A minibinder against the autoproteolytic subunit of DNA polymerase V

Let's begin with a tryptophan, whose broad aromatic ring sits on a strand at our binding site. It belongs to the target, the autoproteolytic subunit of translesion error-prone DNA polymerase V from Zooshikellaceae.

Here is the target sequence, possibly a single domain: MDIESISPAKVIDTNELQTSPLYEYQVPAGFPSPATDFAASEVNLHDYLVKHQAATFFVRAKGDSMIDGRIQSDDLLVVDRSLEAKSGNIVIAALDGDLTVKQLKIKGARSWLVPMNPKFSPIELKEQDCMIWGVVVYIIHKSYP

And here is our starting binder, 63 residues long: SLIVEANRRRLERAIGNPEAFDAAMAALMNAIFEHPELSRELIRLGTELQREQEEVARRQRAQ

Modelled complex:
Amino acid sequence: MDIESISPAKVIDTNELQTSPLYEYQVPAGFPSPATDFAASEVNLHDYLVKHQAATFFVRAKGDSMIDGRIQSDDLLVVDRSLEAKSGNIVIAALDGDLTVKQLKIKGARSWLVPMNPKFSPIELKEQDCMIWGVVVYIIHKSYP
Amino acid sequence: SLIVEANRRRLERAIGNPEAFDAAMAALMNAIFEHPELSRELIRLGTELQREQEEVARRQRAQ
Repeated sequence: MDIESISPAKVIDTNELQTSPLYEYQVPAGFPSPATDFAASEVNLHDYLVKHQAATFFVRAKGDSMIDGRIQSDDLLVVDRSLEAKSGNIVIAALDGDLTVKQLKIKGARSWLVPMNPKFSPIELKEQDCMIWGVVVYIIHKSYP
Repeated sequence: SLIVEANRRRLERAIGNPEAFDAAMAALMNAIFEHPELSRELIRLGTELQREQEEVARRQRAQ
């Protein structure tokens, strides 16, 4: 079973500007305060997740994902095409006409796309017709069914 | 197909202009979602034009 495939997800409509409170609990280094330090602000979730709107898209993961529980089916991935991918990043890669989730590994001048399922071998970028389309910057997992 | 040709034209016109290219890629992503039967061809198109955009950007940086 190919569990590394990702199905495109519906683009989230961002026309409505809505915010919710964001509470940040901060404790000064080495000094707990009896009066808890809060920073309360308003957050628009789209603006929080999306830094480069024209280069960002949302993808719903489909199928069985086996990256040690980091990506599961129905997770919403926030992908930014404007970022330069670095070693260790999770990326969306185009591989022979399919979009799939891989982990990028770089050693010197060589780079590989590491499958999220350990049963498959890494794919060297220069050895395949493949390209990184974007970097996964957020993985949003719905914990309530 | 007309959908693939329209996206090719939009992407090609945007080469060298990062903002316009990102907009064209967003339209391509919508087309991929809306037309699953064309998704492989559209993904190949996006890969091809992204490579061209990166090459043009690299040449501009070298100047």

All the structures and outcomes we will discuss are computed, and none has been checked by experiment.

That tryptophan is the target's Trp133. The binder's second helix meets it with Met25, Met29 and Ile32, and the third with Ile43 and Thr47, while salt bridges reach the target's Arg81, Asp96, Asp98 and Asp129. Each variant makes one mutation in the best binder so far, which we call the reference.

Variant 1. We put glutamine in place of Arg40, which reaches from the third helix to a salt bridge with target Asp98 and a hydrogen bond with the Asp96 backbone. The mutation leaves predicted binding where it was, so arginine stays. Glutamine keeps the backbone bond, and both it and binder Arg44 now touch target Gly97, perhaps offsetting the lost charge pair.

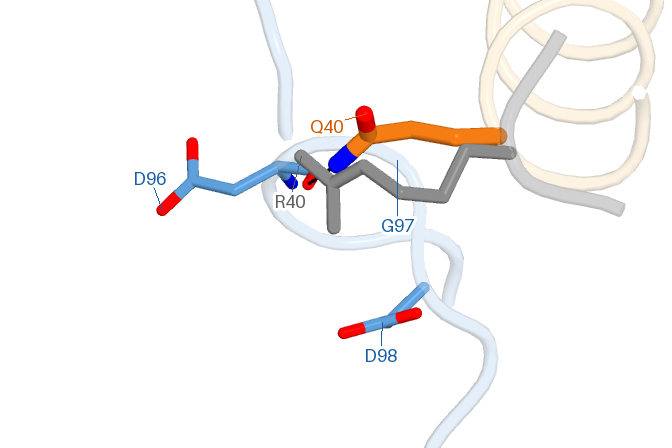
Glutamine (orange) in place of Arg40 (gray), with target Asp96, Gly97 and Asp98 (blue). In every panel, a dashed line is a polar contact in that particular model; the description keeps to bonds found in a majority of the models.

Variant 2. Next is arginine in place of Leu28, a second-helix residue that just grazes target Trp133. Predicted affinity is far lower than the reference's. No reliable bound structure emerges, so we can only infer that a long, charged side chain is poorly accommodated beside this nonpolar patch.

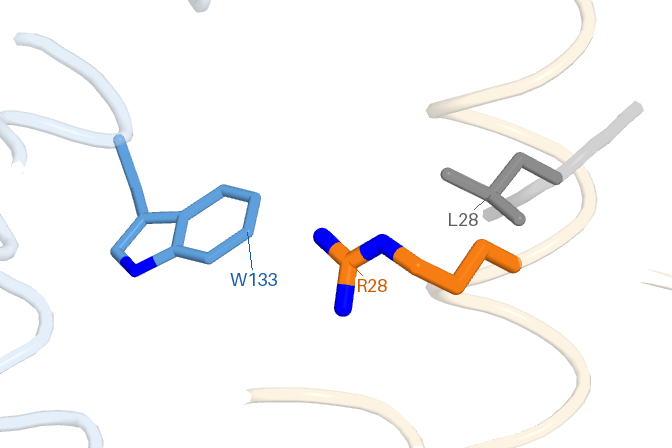
Arginine in place of Leu28, with target Trp133.

Variant 3. Now take valine in place of Ser39, which sits on the third helix and brushes target Gly97. This binder is a weaker predicted hit than the reference. Its placement is uncertain, leaving no contacts to interpret, though a branched side chain may be awkward so near the target's loop.

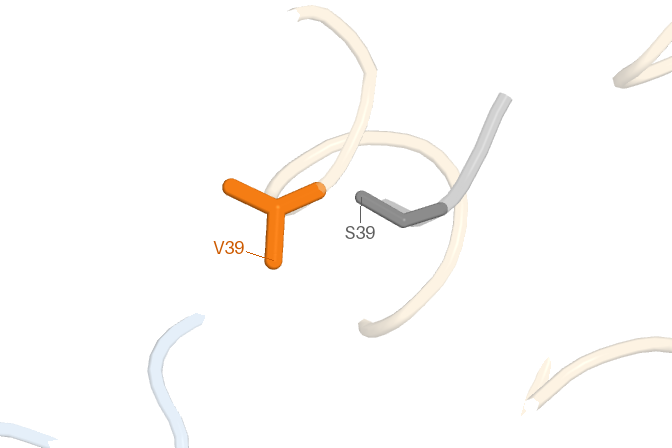
Valine in place of Ser39, with no target residue near enough to show.

Variant 4. Here we have leucine in place of Phe33, on the second helix, where the ring makes no consistent contact with the target. Predicted binding after the mutation is essentially unchanged, and phenylalanine stays. Leucine only skims target Ile6 and Ser7, probably too lightly to matter.

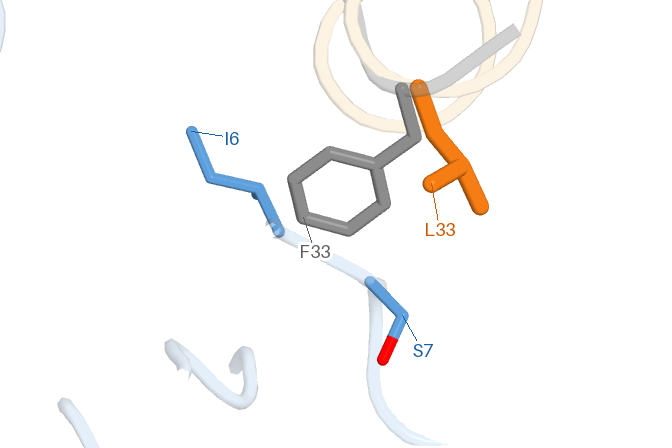
Leucine in place of Phe33, with the old binder overlaid on the new pose near target Ile6 and Ser7.

Variant 5. Consider serine in place of Ile32, which rests against target Trp133. Placed in the reference, it leaves modelled binding about level, and we keep isoleucine. Serine makes no lasting contact, and binder Ile43 and Glu54 lose their packing on target Asp98 and Met131, respectively. Gains elsewhere may compensate: binder Met29 reaches target Leu99, and binder Arg51 bonds to the target's Glu127 backbone.

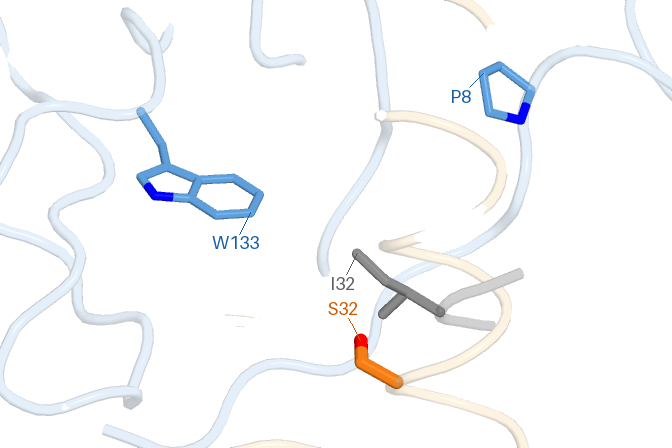
Serine in place of Ile32, with target Pro8 and Trp133.

Variant 6. What about leucine in place of Ile43, which nestles among target Gly97, Asp98, Leu99 and Trp133? Computed affinity is lower than the reference's, and the complex cannot be modelled with confidence. These side chains are the same size but branch at different carbons, so the site probably cares about shape as well as hydrophobicity.

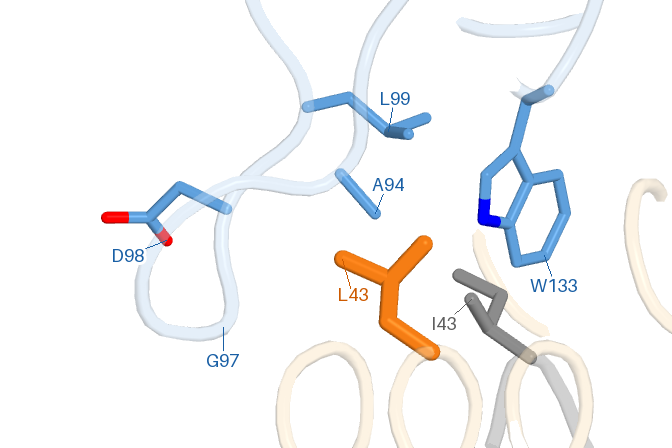
Leucine in place of Ile43, with target Gly97, Asp98, Leu99 and Trp133.

Variant 7. We turn to valine in place of Met29, which lies against target Phe57 and Trp133. This binder is a stronger predicted hit and becomes the reference. Valine retains only Phe57, while binder Asp22 loses target Ala55 and binder Gln50 loses its bond to target Arg81. Those losses don't explain the gain; possibly a compact, less flexible side chain seats the helix more comfortably.

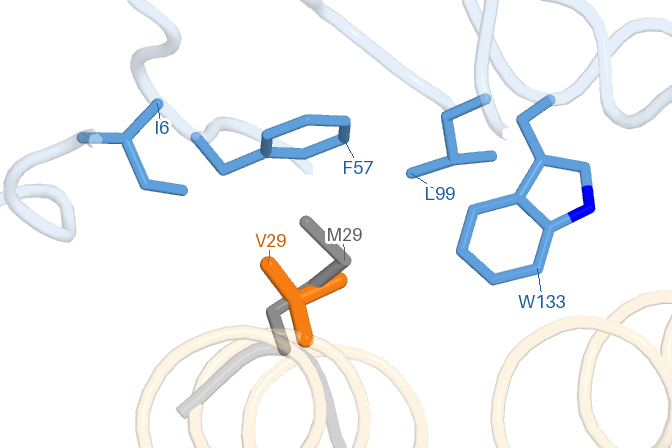
Valine in place of Met29, with target Phe57, Leu99 and Trp133.

Variant 8. With Val29 on board, we try phenylalanine in place of Ile32, still a partner of target Trp133. Predicted binding after this mutation is sharply reduced. The ring lies on target Leu99 instead, and binder Arg51 gains a bond to the target's Gln128 backbone. The likely problem is a rigid ring too large for isoleucine's space.

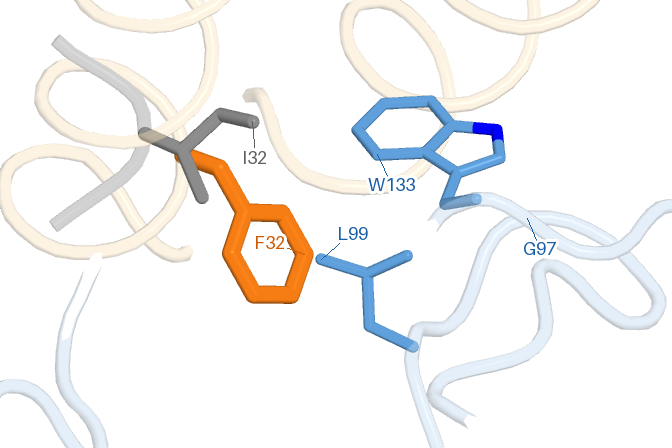
Phenylalanine in place of Ile32, with target Gly97, Leu99 and Trp133.

Variant 9. Next comes methionine in place of Phe33, which in this reference touches target Ile3, Ile6 and Val59. The mutation leaves expected binding about where it was and is not kept. Methionine moves to target Ser7 and Pro8, binder Val29 and Ile32 pick up target Pro8 and Ile6, and binder Gln50 regains target Arg81. It looks like an even trade.

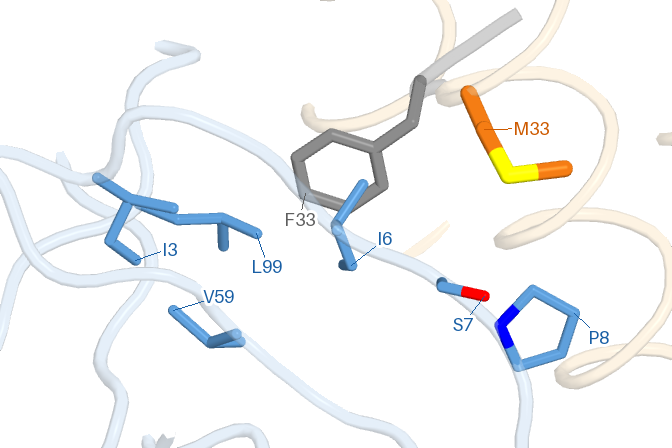
Methionine in place of Phe33, with target Ile3, Ile6, Ser7, Pro8 and Val59.

Variant 10. Now we put methionine in place of Thr47, which leans on target Met131 and hydrogen-bonds to Trp133. Against the reference, predicted affinity is lower. Methionine spreads across target Ala94, Asp129, Cys130 and Met131, and binder Leu28 settles on the tryptophan. The extra packing apparently cannot pay for the added bulk or the missing hydroxyl.

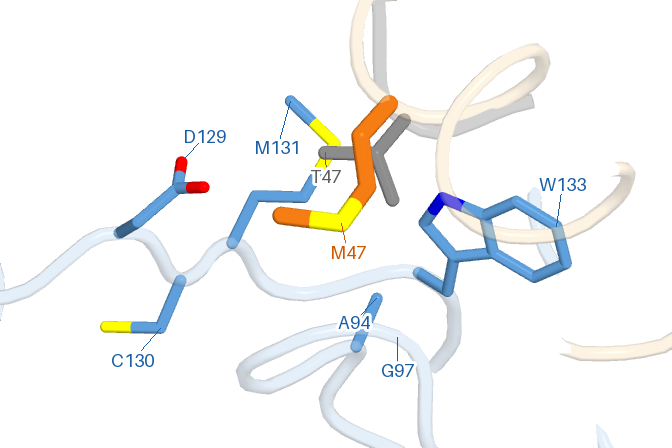
Methionine in place of Thr47, with target Ala94, Asp129, Cys130, Met131 and Trp133.

Variant 11. One position back, take lysine in place of Gly46, which makes only glancing contact with target Trp133. This binder is a far weaker predicted hit than the reference. We get no trustworthy bound arrangement, but glycine may let the helix approach the ring in a way that a long, charged side chain prevents.

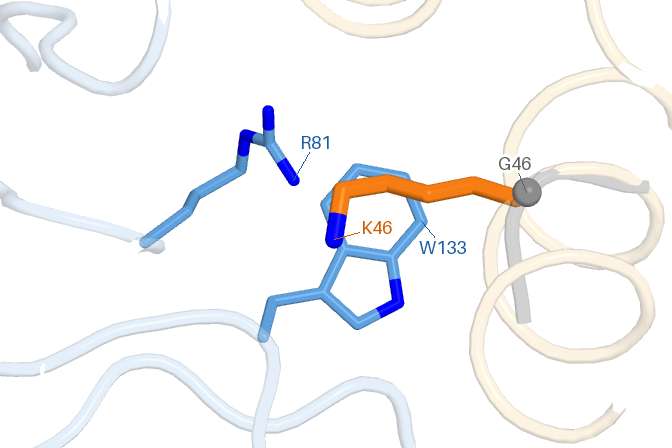
Lysine in place of Gly46, overlaid on the earlier design's pose, with target Arg81 and Trp133.

Variant 12. Here is leucine in place of Ile32, whose partner remains target Trp133. Modelled binding after the mutation is reduced. Leucine merely brushes target Ile6 and Trp133, although binder Val29 gains target Pro8 and binder Thr47 gains target Ala94. Moving the branch point seems to spoil the local fit.

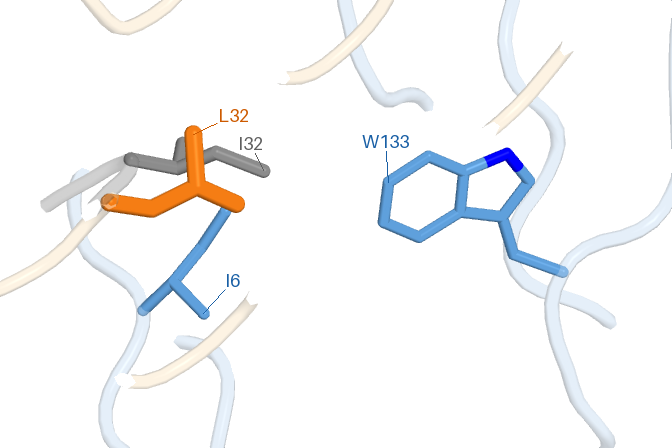
Leucine in place of Ile32, with target Ile6 and Trp133.

Variant 13. Consider tryptophan in place of Val29, which sits against target Phe57. In the reference, this shifts predicted binding unfavorably. Yet the ring reaches target Phe57, Val59 and Trp133, binder Ala26 meets target Phe57, and binder Gln50 bonds to target Arg81. With valine ahead of both methionine and tryptophan, we can infer that compactness matters more here than reach.

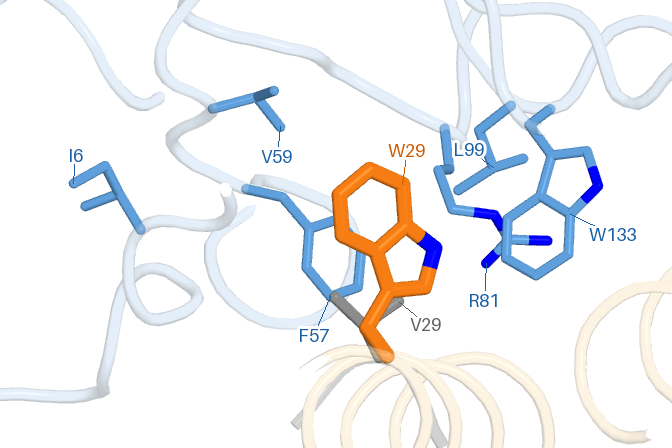
Tryptophan in place of Val29, with target Phe57, Val59 and Trp133.

Variant 14. A helical turn away, we try valine in place of Ala26, which scarcely reaches target Ala54. Predicted affinity is far higher, and this becomes the reference. Valine fits against target Ala55 and Phe57, plausibly filling space that alanine leaves empty. Binder Asp22 shifts from target Ala54 to Ala55, binder Leu28 meets target Trp133, and binder Gln50 bonds to target Arg81. The gain comes despite binder Thr47 and Arg51 losing hydrogen bonds to target Trp133 and the Cys130 backbone.

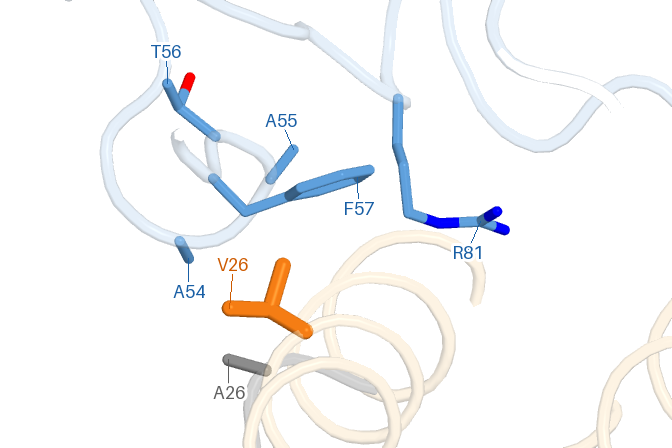
Valine in place of Ala26, with target Ala54, Ala55, Thr56 and Phe57.

Variant 15. Carrying both valines, we put asparagine in place of Phe21, a second-helix residue in faint contact with target Arg81. This binder is a weaker predicted hit. Asparagine touches that arginine just as faintly, but binder Gln50 loses its bond to the target's Ile132 backbone. The ring may help indirectly, by supporting the binder's own helices.

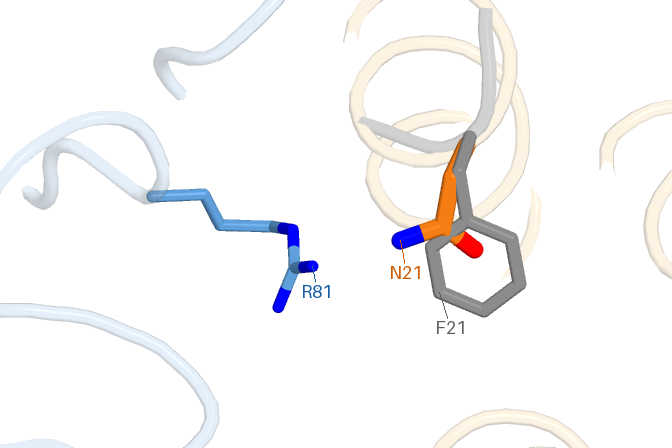
Asparagine in place of Phe21, with target Arg81.

Variant 16. What about glycine in place of Phe33, now lying against target Ser7, Pro8 and Val59? Predicted binding is improved, and Gly33 joins the reference. Glycine itself hardly touches target Pro8, but binder Val29 and Ile32 both close onto that proline. Since leucine and methionine make little difference in earlier references, removing the side chain may open room that those bulky replacements do not.

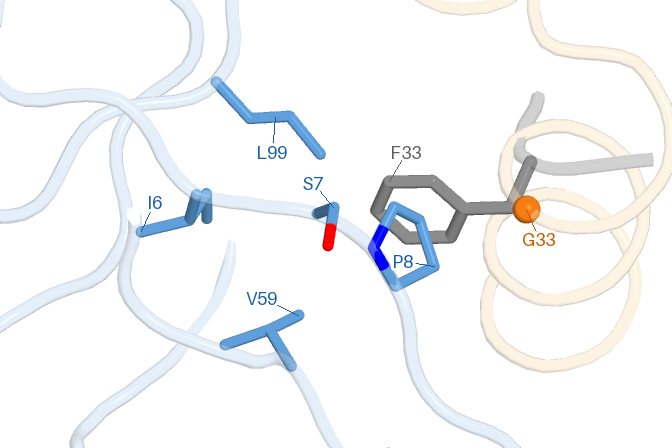
Glycine in place of Phe33, with target Ser7, Pro8 and Val59.

Variant 17. In this new setting we revisit leucine in place of Ile32, which now contacts both target Pro8 and Trp133. The mutation shifts computed binding unfavorably. Leucine gives up both partners for target Ile6. Given that serine is tolerated in the starting binder, a poorly fitting side chain here may cost more than a small one.

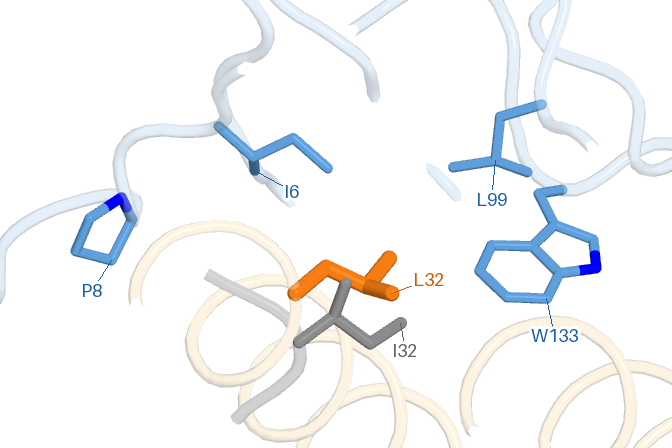
Leucine in place of Ile32, with target Ile6, Pro8 and Trp133.

Variant 18. Next is glutamine in place of Asp22, which touches target Ala55 from the second helix and forms a salt bridge with target Arg81. Predicted affinity is far lower than the reference's. Glutamine keeps both neighbors and hydrogen-bonds to the arginine's side chain and backbone. Neutral hydrogen bonds, it seems, cannot stand in for the negative charge.

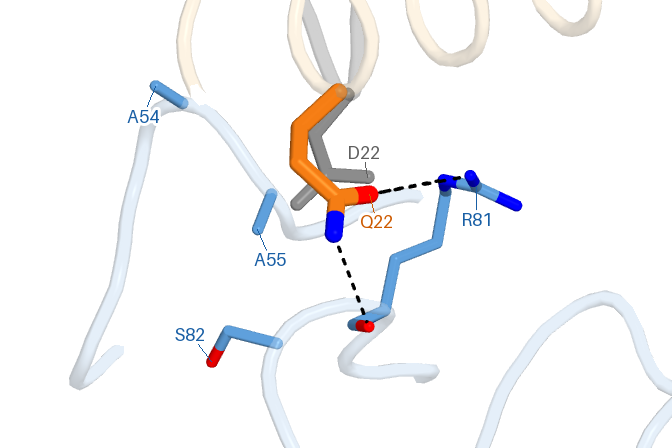
Glutamine in place of Asp22, with target Ala55, Arg81 and Ser82.

Variant 19. Now take arginine in place of Gln50, a third-helix residue that rests on target Met131 and hydrogen-bonds to target Arg81 and the Ile132 backbone. This binder is a far weaker predicted hit. Arginine preserves the Met131 and Ile132 contacts but brings its positive charge close to Arg81, so repulsion is the likely cause.

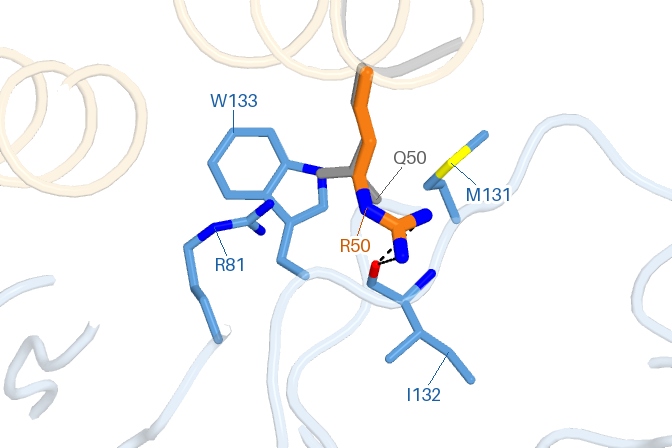
Arginine in place of Gln50, with target Arg81, Met131 and Ile132.

Our best design overall is therefore variant 16, with valine in place of both Ala26 and Met29, and glycine in place of Phe33. It is predicted to bind far better than the start, and its interface is modelled with confidence.

Here is its sequence: SLIVEANRRRLERAIGNPEAFDAAMVALVNAIGEHPELSRELIRLGTELQREQEEVARRQRAQ

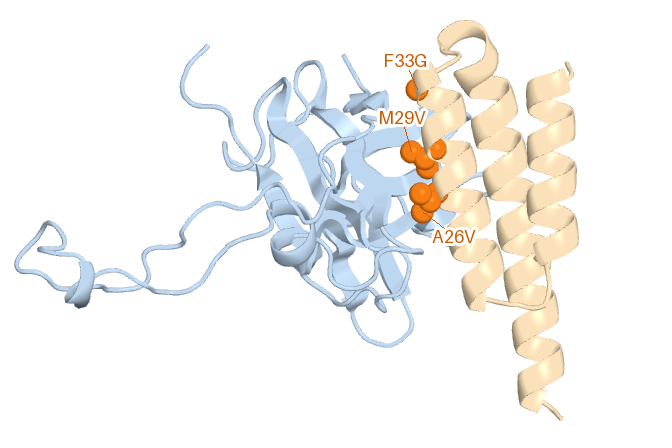
The whole final complex, with the target pale blue, the binder pale orange and the side chains that differ from the start as orange spheres.

So what does this target want? The predictions favor a nonpolar cover over its Trp133, supplied by binder Met25, Leu28, Val29, Ile32 and Ile43. They favor compact valines at binder positions 26 and 29 against target Phe57, isoleucine over leucine at 32 and 43, and glycine at 33 beside target Pro8.

Around that core, they favor meeting target Arg81 with a negative charge at binder position 22 and a neutral hydrogen-bonding side chain at 50. Binder Gln50 and Arg51 also rest on target Met131, while binder Arg40 engages the target's Asp96 and Asp98, although glutamine serves about as well there.

As for what to avoid in the binder, the predictions argue against positive charge at 28, 46 or 50, against large side chains at 29, 32 or 47, and against assuming that a light contact marks a free position: Phe21, Ser39 and Gly46 hardly touch the target, yet each is favored over the replacement tried.